A glutamate on a helix of large ribosomal subunit protein uL23 stood out in the site, cradled by the first light-chain loop of the starting antibody Fv. All structures and binding effects described here were computed, and none was measured.

Target sequence: MNILIKPIITEKATKDAEDNNIFGFVVNPKANKVEIKKAVEATYGVSVEKVRTMNVRPNRRTRHTKTGTQTGKTNAYKKAIVQVAEGDTIDFYSNI

Starting design: VH: EVQLVQSGAEVKKPGESLKISCKGSGYISPNSSDGWVRQMPGKGLEWMGIIWMQFDITRYSPSFQGQVTISADKSITTAYLQWSSLKASDTAMYYCARSPFRARIKIQYWGQGTLVTVSS VL: DIVMTQTPLSSPVTLGQPASISCRSSQSLQSKRGNNLLSWLQQRPGQPPRLLIYKASNRLSGVPDRFSGSGAGTDFTLKISRVEAEDVGVYYCMQTYTLHKTFGGGTKVEIK

Backbone model:
Amino acid sequence: MNILIKPIITEKATKDAEDNNIFGFVVNPKANKVEIKKAVEATYGVSVEKVRTMNVRPNRRTRHTKTGTQTGKTNAYKKAIVQVAEGDTIDFYSNI
Amino acid sequence: EVQLVQSGAEVKKPGESLKISCKGSGYISPNSSDGWVRQMPGKGLEWMGIIWMQFDITRYSPSFQGQVTISADKSITTAYLQWSSLKASDTAMYYCARSPFRARIKIQYWGQGTLVTVSS
Amino acid sequence: DIVMTQTPLSSPVTLGQPASISCRSSQSLQSKRGNNLLSWLQQRPGQPPRLLIYKASNRLSGVPDRFSGSGAGTDFTLKISRVEAEDVGVYYCMQTYTLHKTFGGGTKVEIK
Repeated sequence: MNILIKPIITEKATKDAEDNNIFGFVVNPKANKVEIKKAVEATYGVSVEKVRTMNVRPNRRTRHTKTGTQTGKTNAYKKAIVQVAEGDTIDFYSNI
Repeated sequence: EVQLVQSGAEVKKPGESLKISCKGSGYISPNSSDGWVRQMPGKGLEWMGIIWMQFDITRYSPSFQGQVTISADKSITTAYLQWSSLKASDTAMYYCARSPFRARIKIQYWGQGTLVTVSS
Repeated sequence: DIVMTQTPLSSPVTLGQPASISCRSSQSLQSKRGNNLLSWLQQRPGQPPRLLIYKASNRLSGVPDRFSGSGAGTDFTLKISRVEAEDVGVYYCMQTYTLHKTFGGGTKVEIK
């Protein structure tokens, strides 16, 4: 199961990353906090202190996509907010 | 050596479409971000927008939202800047610029520029 | 948007003398972690922009040590300790605090 789908990149997320070492991800809706923590640590080589999750619906004008986005009680996607340990940071590449 | 190579100069008429490119040569991280910068003749620099091609995530500066389309083909590490209908006011030099995703503040690599001239 | 104000617009200097360029932002560029997210770019005549300094004071590898950046919060300075002929061009400050960057209006450095 693919746990981490994509990073969340917004002005707020950028500020959180720079100020607080907090990183957002769109995650598999079936993923739990333990799985998300492990996936982030394995993917980025960092220590994760805290994971929060929330279910997010698209805007009121819900679109049918190949991803299965729906209205009502079905989850459109799951969002994870990941606090990374001080001294670590999420970096896609080292300085090599 | 990391290099960004842009497509050649263009001479166009108002109302025509255009798509210019910026290809990374050498090793370029697929997780890097690519920005576009406009410089009108004799003027300063303006940030237009940015794409993370690995994730197909695009963000535009407010004054350029709806005015251009930024896209990419990650299989060839190429970013694009596109107009559906050029105006004479689009006459400018266009630069692409790259920074690593995490180091979005260290915009180290710059293309040579693409001059776009739009005139009757 | 964060407005960046550069002064002077033009800085004619005698070869070998210092030059100083000021940049002021409409809001603080200092993060909670203490980083001042301001860059300095050089654009020589007919060339693309070139990064000189990031995070207010970090000189990019290969940039001569006669270039130095300082400042914090809303007020920043680029100094050239001894201007060389190759330093002619336009210098821009650029805030990197937000995703979409904004630039100062530029300062033309020229030899008089």

Numbering runs sequentially along each chain rather than following an antibody scheme. The glutamate, target E18, hydrogen-bonded to light S31 and N35. Nearby, CDR-L3 met target E11 and K15, while the heavy loops covered target I9 and F92. Each mutant was built on the best design so far, and its substitutions were carried forward only if it ranked better.

## Mutant 1

Heavy D34I with light H100N ranked better, and both were kept. In CDR-L3, asparagine preserved the backbone hydrogen bond to target E11 but lost the one from histidine's side chain. Light R33 also lost its bond to target N21. Heavy position 34, in CDR-H1, had no stable target contact before or after, so the contacts did not explain the gain.

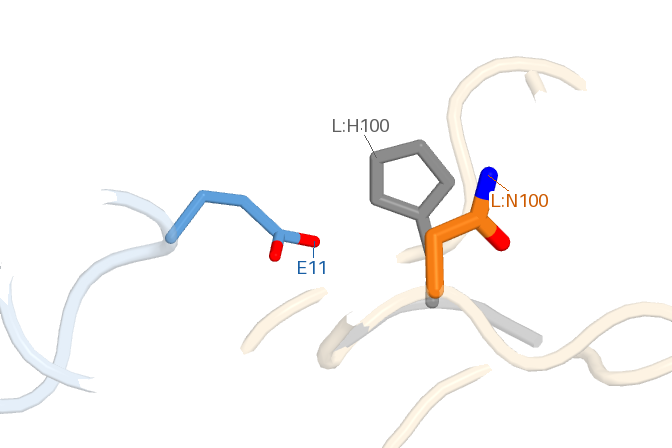
Light H100N beside target E11, with the old side chain gray, the new one orange and the target blue. These views use one predicted model apiece and draw its polar contacts as dashes; a bond that most other predictions lack is treated as absent in the text.

## Mutant 2

Heavy R102Y and light S31T left predicted binding about the same. The CDR-H3 arginine had only grazed the target, whereas tyrosine lay against target I9, T14, A17 and F23 and bonded to the I8 backbone. In CDR-L1, threonine retained a hydroxyl and the bond to target E18. Heavy P100 gained contact with target Y93, but light N100 lost its bond to target E11, possibly offsetting the added packing.

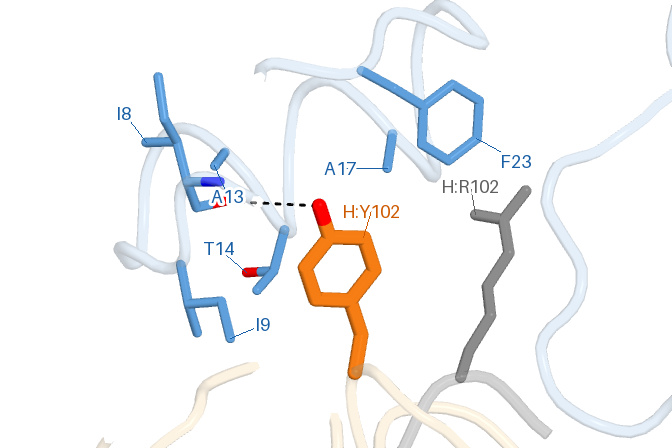
Heavy R102Y near target I9, T14, A17 and F23, with the old binder laid onto the new pose.

## Mutant 3

With heavy Y27E and light R33S, predicted binding was far weaker. Light R33, in CDR-L1, had rested on target D19, while heavy Y27, in CDR-H1, had no lasting contact. The mutant could not be placed reliably. Both substitutions made the binder more negative, which may have suited this acidic site poorly.

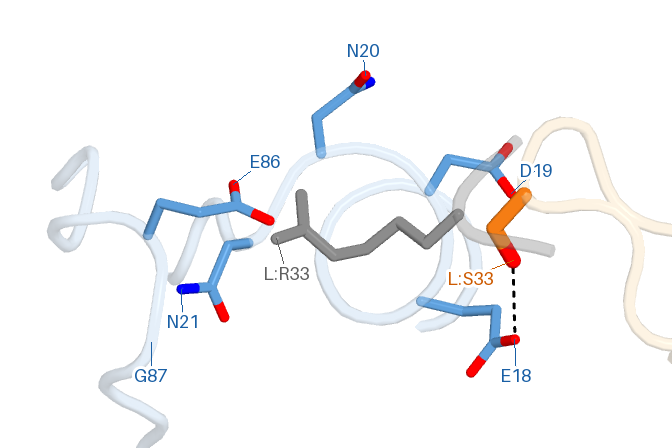
Light R33S with target E18, D19, N20 and N21.

## Mutant 4

The predicted effect of heavy I28T, light T98E and light N100H was neutral. In CDR-L3, the new glutamate packed against target E11 but brought like charges together, and histidine kept the backbone bond to that residue. The CDR-H1 threonine merely brushed target I96. Repulsion may have cancelled any benefit of closer packing.

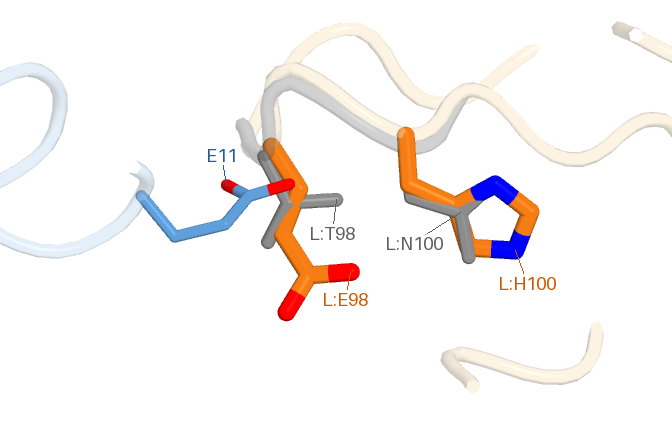
Light N100H and T98E beside target E11.

## Mutant 5

Heavy R59L, heavy F101N and light R33H ranked far worse. Heavy R59, in CDR-H2, had donated a hydrogen bond to the target I9 backbone, which a leucine side chain cannot do. Heavy F101 had skimmed target I90 and D91, and light R33 had touched target D19. No dependable pose emerged to show which loss mattered.

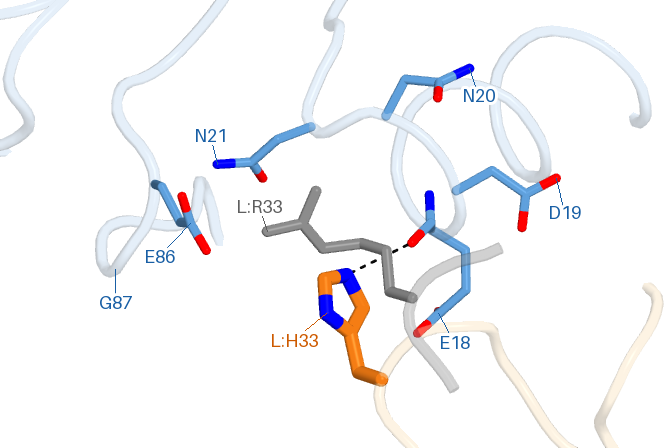
Light R33H with target E18, D19, N20 and N21.

## Mutant 6

Light Y97H and L99S, both in CDR-L3, had a strongly negative predicted effect. The tyrosine had bonded to target K15 and D19, and the leucine had covered target I9, T10, E11 and T14. Shorter side chains plausibly gave up both reach and nonpolar packing, although the new pose was too uncertain to confirm this.

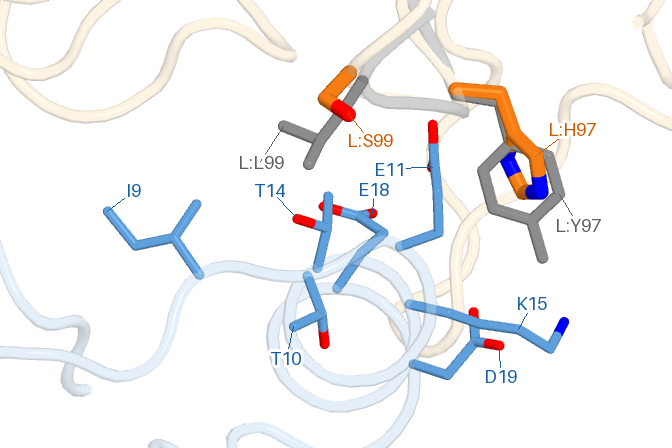
Light L99S and Y97H laid onto the earlier pose, near target I9, E11, K15 and D19.

## Mutant 7

Predicted binding grew stronger with heavy S33N, heavy Q54E and light Y97R, and all were carried forward. Light R97 traded tyrosine's hydrogen bonds to target K15 and D19 for a salt bridge with D19. Heavy N33, in CDR-H1, gained a bond to the target F92 backbone, while heavy position 54, in CDR-H2, still had no steady partner.

The pose shifted too. Heavy W47 met target I96, and heavy W52 and S99 bonded to the backbones of target F92 and N95, respectively. Heavy R104 lost its salt bridge to target E18, and light L99 left target T10 and T14. A better hold on the target's C-terminal tail may have outweighed these losses, but no single substitution could be credited.

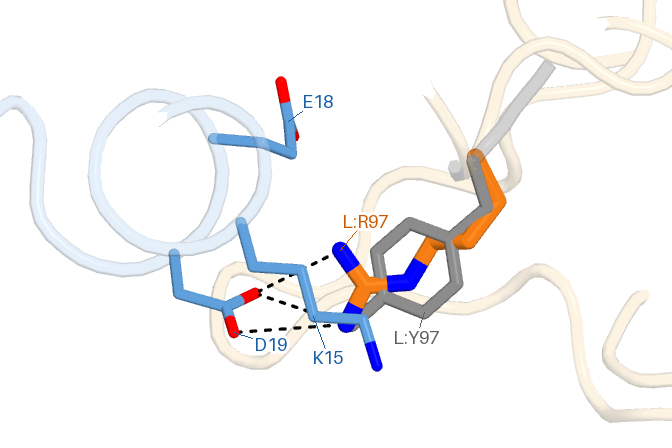
Light Y97R with target K15, E18 and D19.

## Mutant 8

Light R33L with light T96I ranked far worse. The CDR-L1 arginine had formed a salt bridge with target E18 and bonded to the backbones of A17 and E18, interactions unavailable to leucine's side chain. In CDR-L3, isoleucine replaced a smaller, polar residue lying against target N95. Either change could have accounted for the lack of a credible pose.

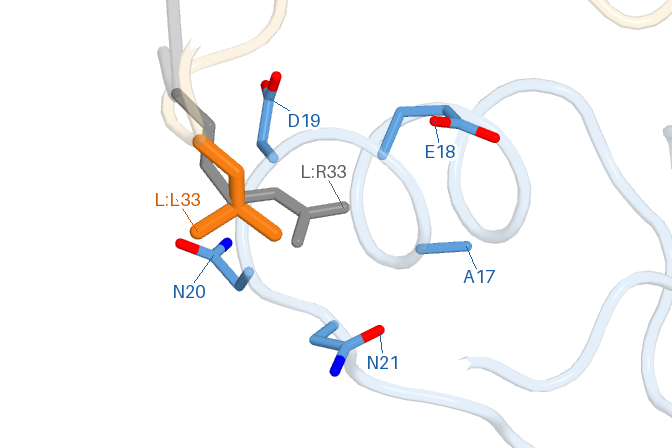
Light R33L with target A17, E18 and D19.

## Mutant 9

Heavy F55S, heavy R59V and light R33Y made predicted binding much weaker. CDR-H2 lost both the ring that had covered target K6 and P7 and the arginine that had bonded to the target I9 backbone. CDR-L1 lost the charge paired with target E18. The complex could not be modelled reliably, and these effects could not be separated.

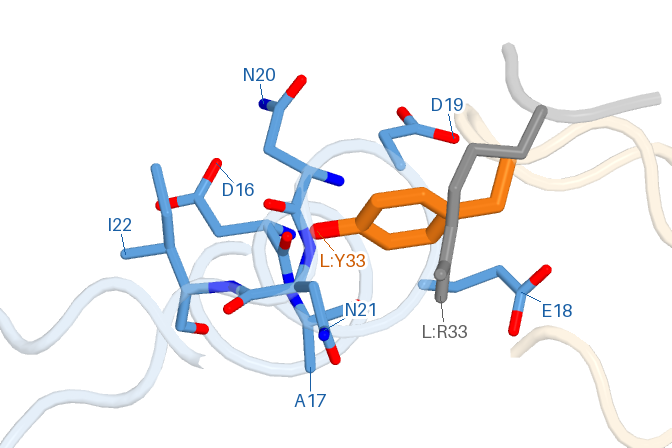
Light R33Y laid onto the earlier pose, near target A17, E18 and D19.

## Mutant 10

For heavy N33I and S99T, the predicted effect was strongly negative. Their hydrogen bonds to the backbones of target F92 and N95 disappeared. Isoleucine has no side-chain donor, and threonine's extra methyl may have fitted poorly in CDR-H3. The pose moved, separating heavy W47 from target I96, and new contacts such as heavy F101 with target F23 apparently did not compensate.

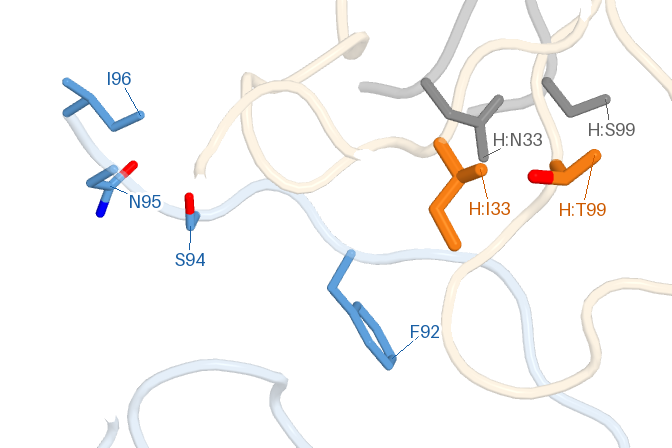
Heavy S99T and N33I with target F92, S94, N95 and I96.

## Mutant 11

Heavy N33S and I107E ranked better, giving a new best design so far. The restored serine bonded to target N95 instead of the F92 backbone. Heavy position 107, in CDR-H3, made no stable contact in either form, but its neighbour K106 gained bonds to target S94, and heavy I50 settled against target N95. Heavy S99 lost a bond to the target N95 backbone, and light R33 lost its salt bridge to target E18. The gain may have come from a better overall fit around the tail.

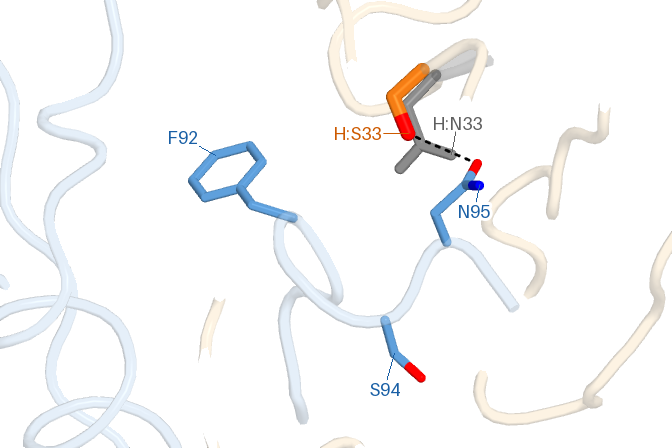
Heavy N33S with target F92, S94 and N95.

## Mutant 12

Heavy E54Q, heavy K106Y and light R97Y ranked about the same. Heavy Y106 leaned on target S94, where lysine had made hydrogen bonds. Light Y97 gave up the salt bridge to target D19 but replaced a close like-charge approach to target K15 with a hydrogen bond. Heavy position 54 stayed out of steady contact. These exchanges may have roughly balanced.

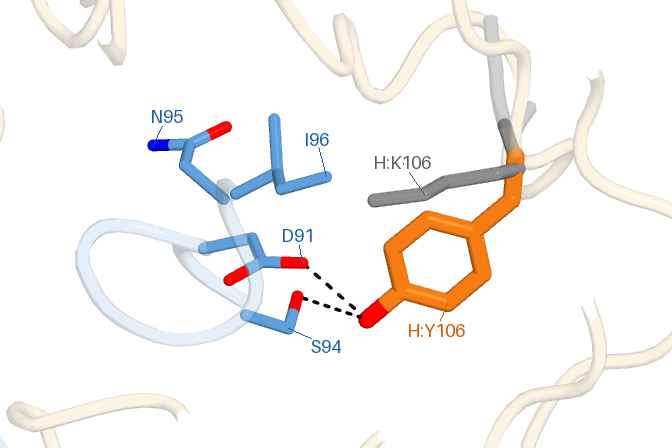
Heavy K106Y with target D91, S94, N95 and I96.

## Mutant 13

Predicted binding was weaker with heavy N31I and light R33H. In CDR-H1, isoleucine touched target Y44, whereas asparagine had touched F92. The histidine stayed against target D19 and bonded to the E18 and D19 backbones, but left N21. Heavy K106 also lost its bond to the target S94 backbone. A looser tail or the loss of arginine's charge may have outweighed the new bonds.

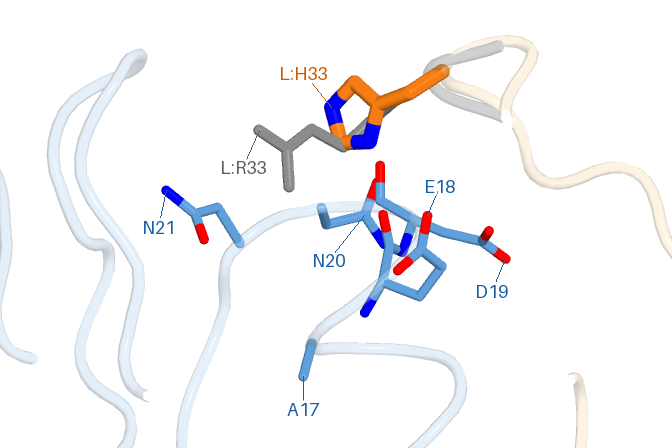
Light R33H with target E18, D19 and N21.

## Mutant 14

Heavy S33N and light R97Y had a negative predicted effect. Heavy N33 switched from target N95 back to the F92 backbone, light Y97 again exchanged the target D19 salt bridge for a bond to K15, and heavy R104 lost its bond to the target G87 backbone. Mutant 12 had tolerated the same tyrosine, which cast suspicion on the asparagine without isolating it.

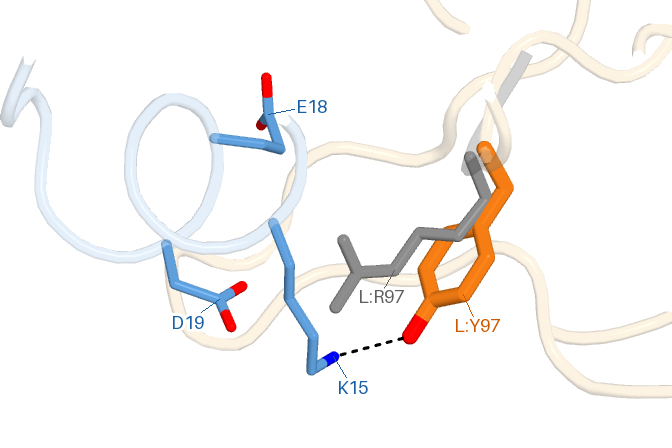
Light R97Y with target K15, E18 and D19.

## Mutant 15

Heavy F101S with light L99H ranked far worse. In CDR-H3, aromatic packing against target T89 and D91 gave way to a bond to the D91 backbone. Light H99 kept leucine's contacts, reached target T10 and bonded to T14, but neighbouring light N100 lost its bond to target E11. The new polar contacts probably did not repay the loss of hydrophobic side chains.

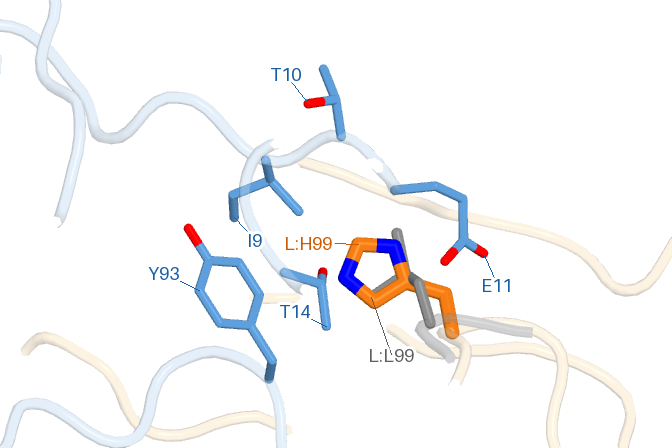
Light L99H with target I9, T10, E11, T14 and Y93.

## Mutant 16

Heavy F55V, heavy S99K and light L99F gave far weaker predicted binding. The smaller valine held target P7 but lost K6. Lysine left target N95 for a salt bridge with D91. The bulkier light F99 lay against target T10, E11 and T14, losing I9, Y93 and the backbone bond to E11. With several parts of the interface disturbed, no single cause stood out.

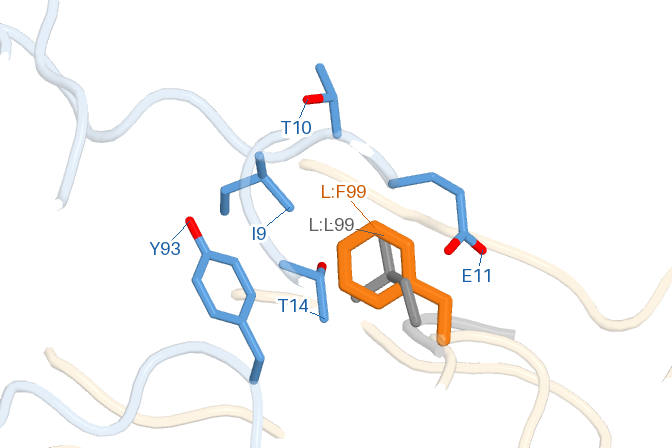
Light L99F with target I9, T10, E11, T14 and Y93.

## Mutant 17

The predicted effect of heavy I34S and K106S was strongly negative. The isoleucine had only brushed target N95, while the lysine had bonded to target S94, and neither serine kept a stable contact. The pose shifted, bringing heavy S33 and W52 onto target Y93 and pulling heavy I50 off target N95. Since tyrosine had been tolerated at heavy position 106, lost bulk seemed a likelier cause than lost charge.

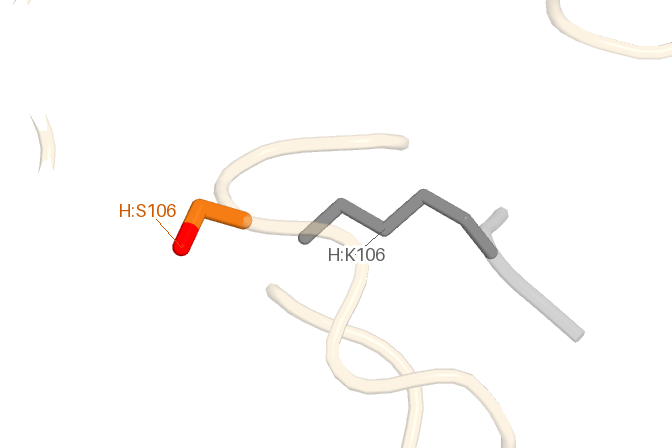
Heavy K106S, with the old binder laid onto the new pose and no target residue close enough to draw.

## The final design

Mutant 11 was the best overall and ranked far better than the start, with a moderately confident predicted interface. It carried heavy D34I, Q54E and I107E and light Y97R and H100N, with heavy position 33 back at its original serine.

Final sequence: VH: EVQLVQSGAEVKKPGESLKISCKGSGYISPNSSIGWVRQMPGKGLEWMGIIWMEFDITRYSPSFQGQVTISADKSITTAYLQWSSLKASDTAMYYCARSPFRARIKEQYWGQGTLVTVSS VL: DIVMTQTPLSSPVTLGQPASISCRSSQSLQSKRGNNLLSWLQQRPGQPPRLLIYKASNRLSGVPDRFSGSGAGTDFTLKISRVEAEDVGVYYCMQTRTLNKTFGGGTKVEIK

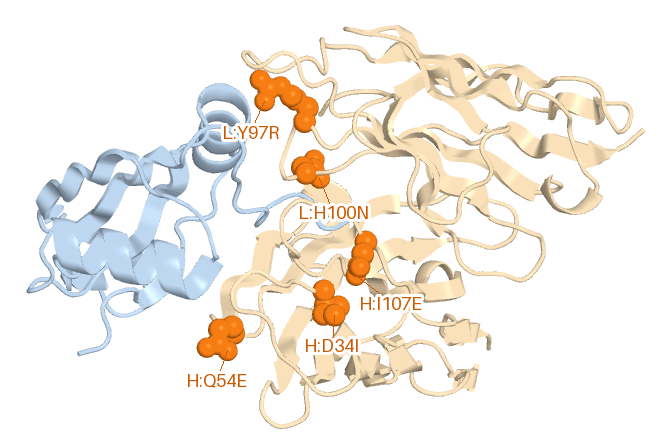
The whole final complex, with the target pale blue, the binder pale orange and side chains that differ from the start as orange spheres.

## What this target wants

The predictions favored a binder that held the target's acidic helix, the loop around I9 and the C-terminal tail together, though no substitution was tested alone. At the helix, they favored small hydrogen-bonding side chains at light 31 and 35 for target E18, and arginines at light 33 and 97 near target D19. Every mutant that replaced light R33 ranked worse, whereas light 97 accepted tyrosine in one setting.

Around target I9, the preferred residues were leucine at light 99, aromatic rings at heavy 52 and 55, and arginine at heavy 59 to reach the target backbone. Along the tail, they were phenylalanine at heavy 101, small serines at heavy 33 and 99 beside target N95, and a long or large side chain at heavy 106 against target S94. Heavy framework residues W47 and W110 supplied nonpolar packing for target I96.

The predictions disfavored combinations that shrank the packing side chains, put a serine or a ring at light 99, enlarged heavy S99 or removed the arginine from light 33 or heavy 59. An added hydrogen bond or salt bridge was no assurance of a better rank when existing packing was lost along the way.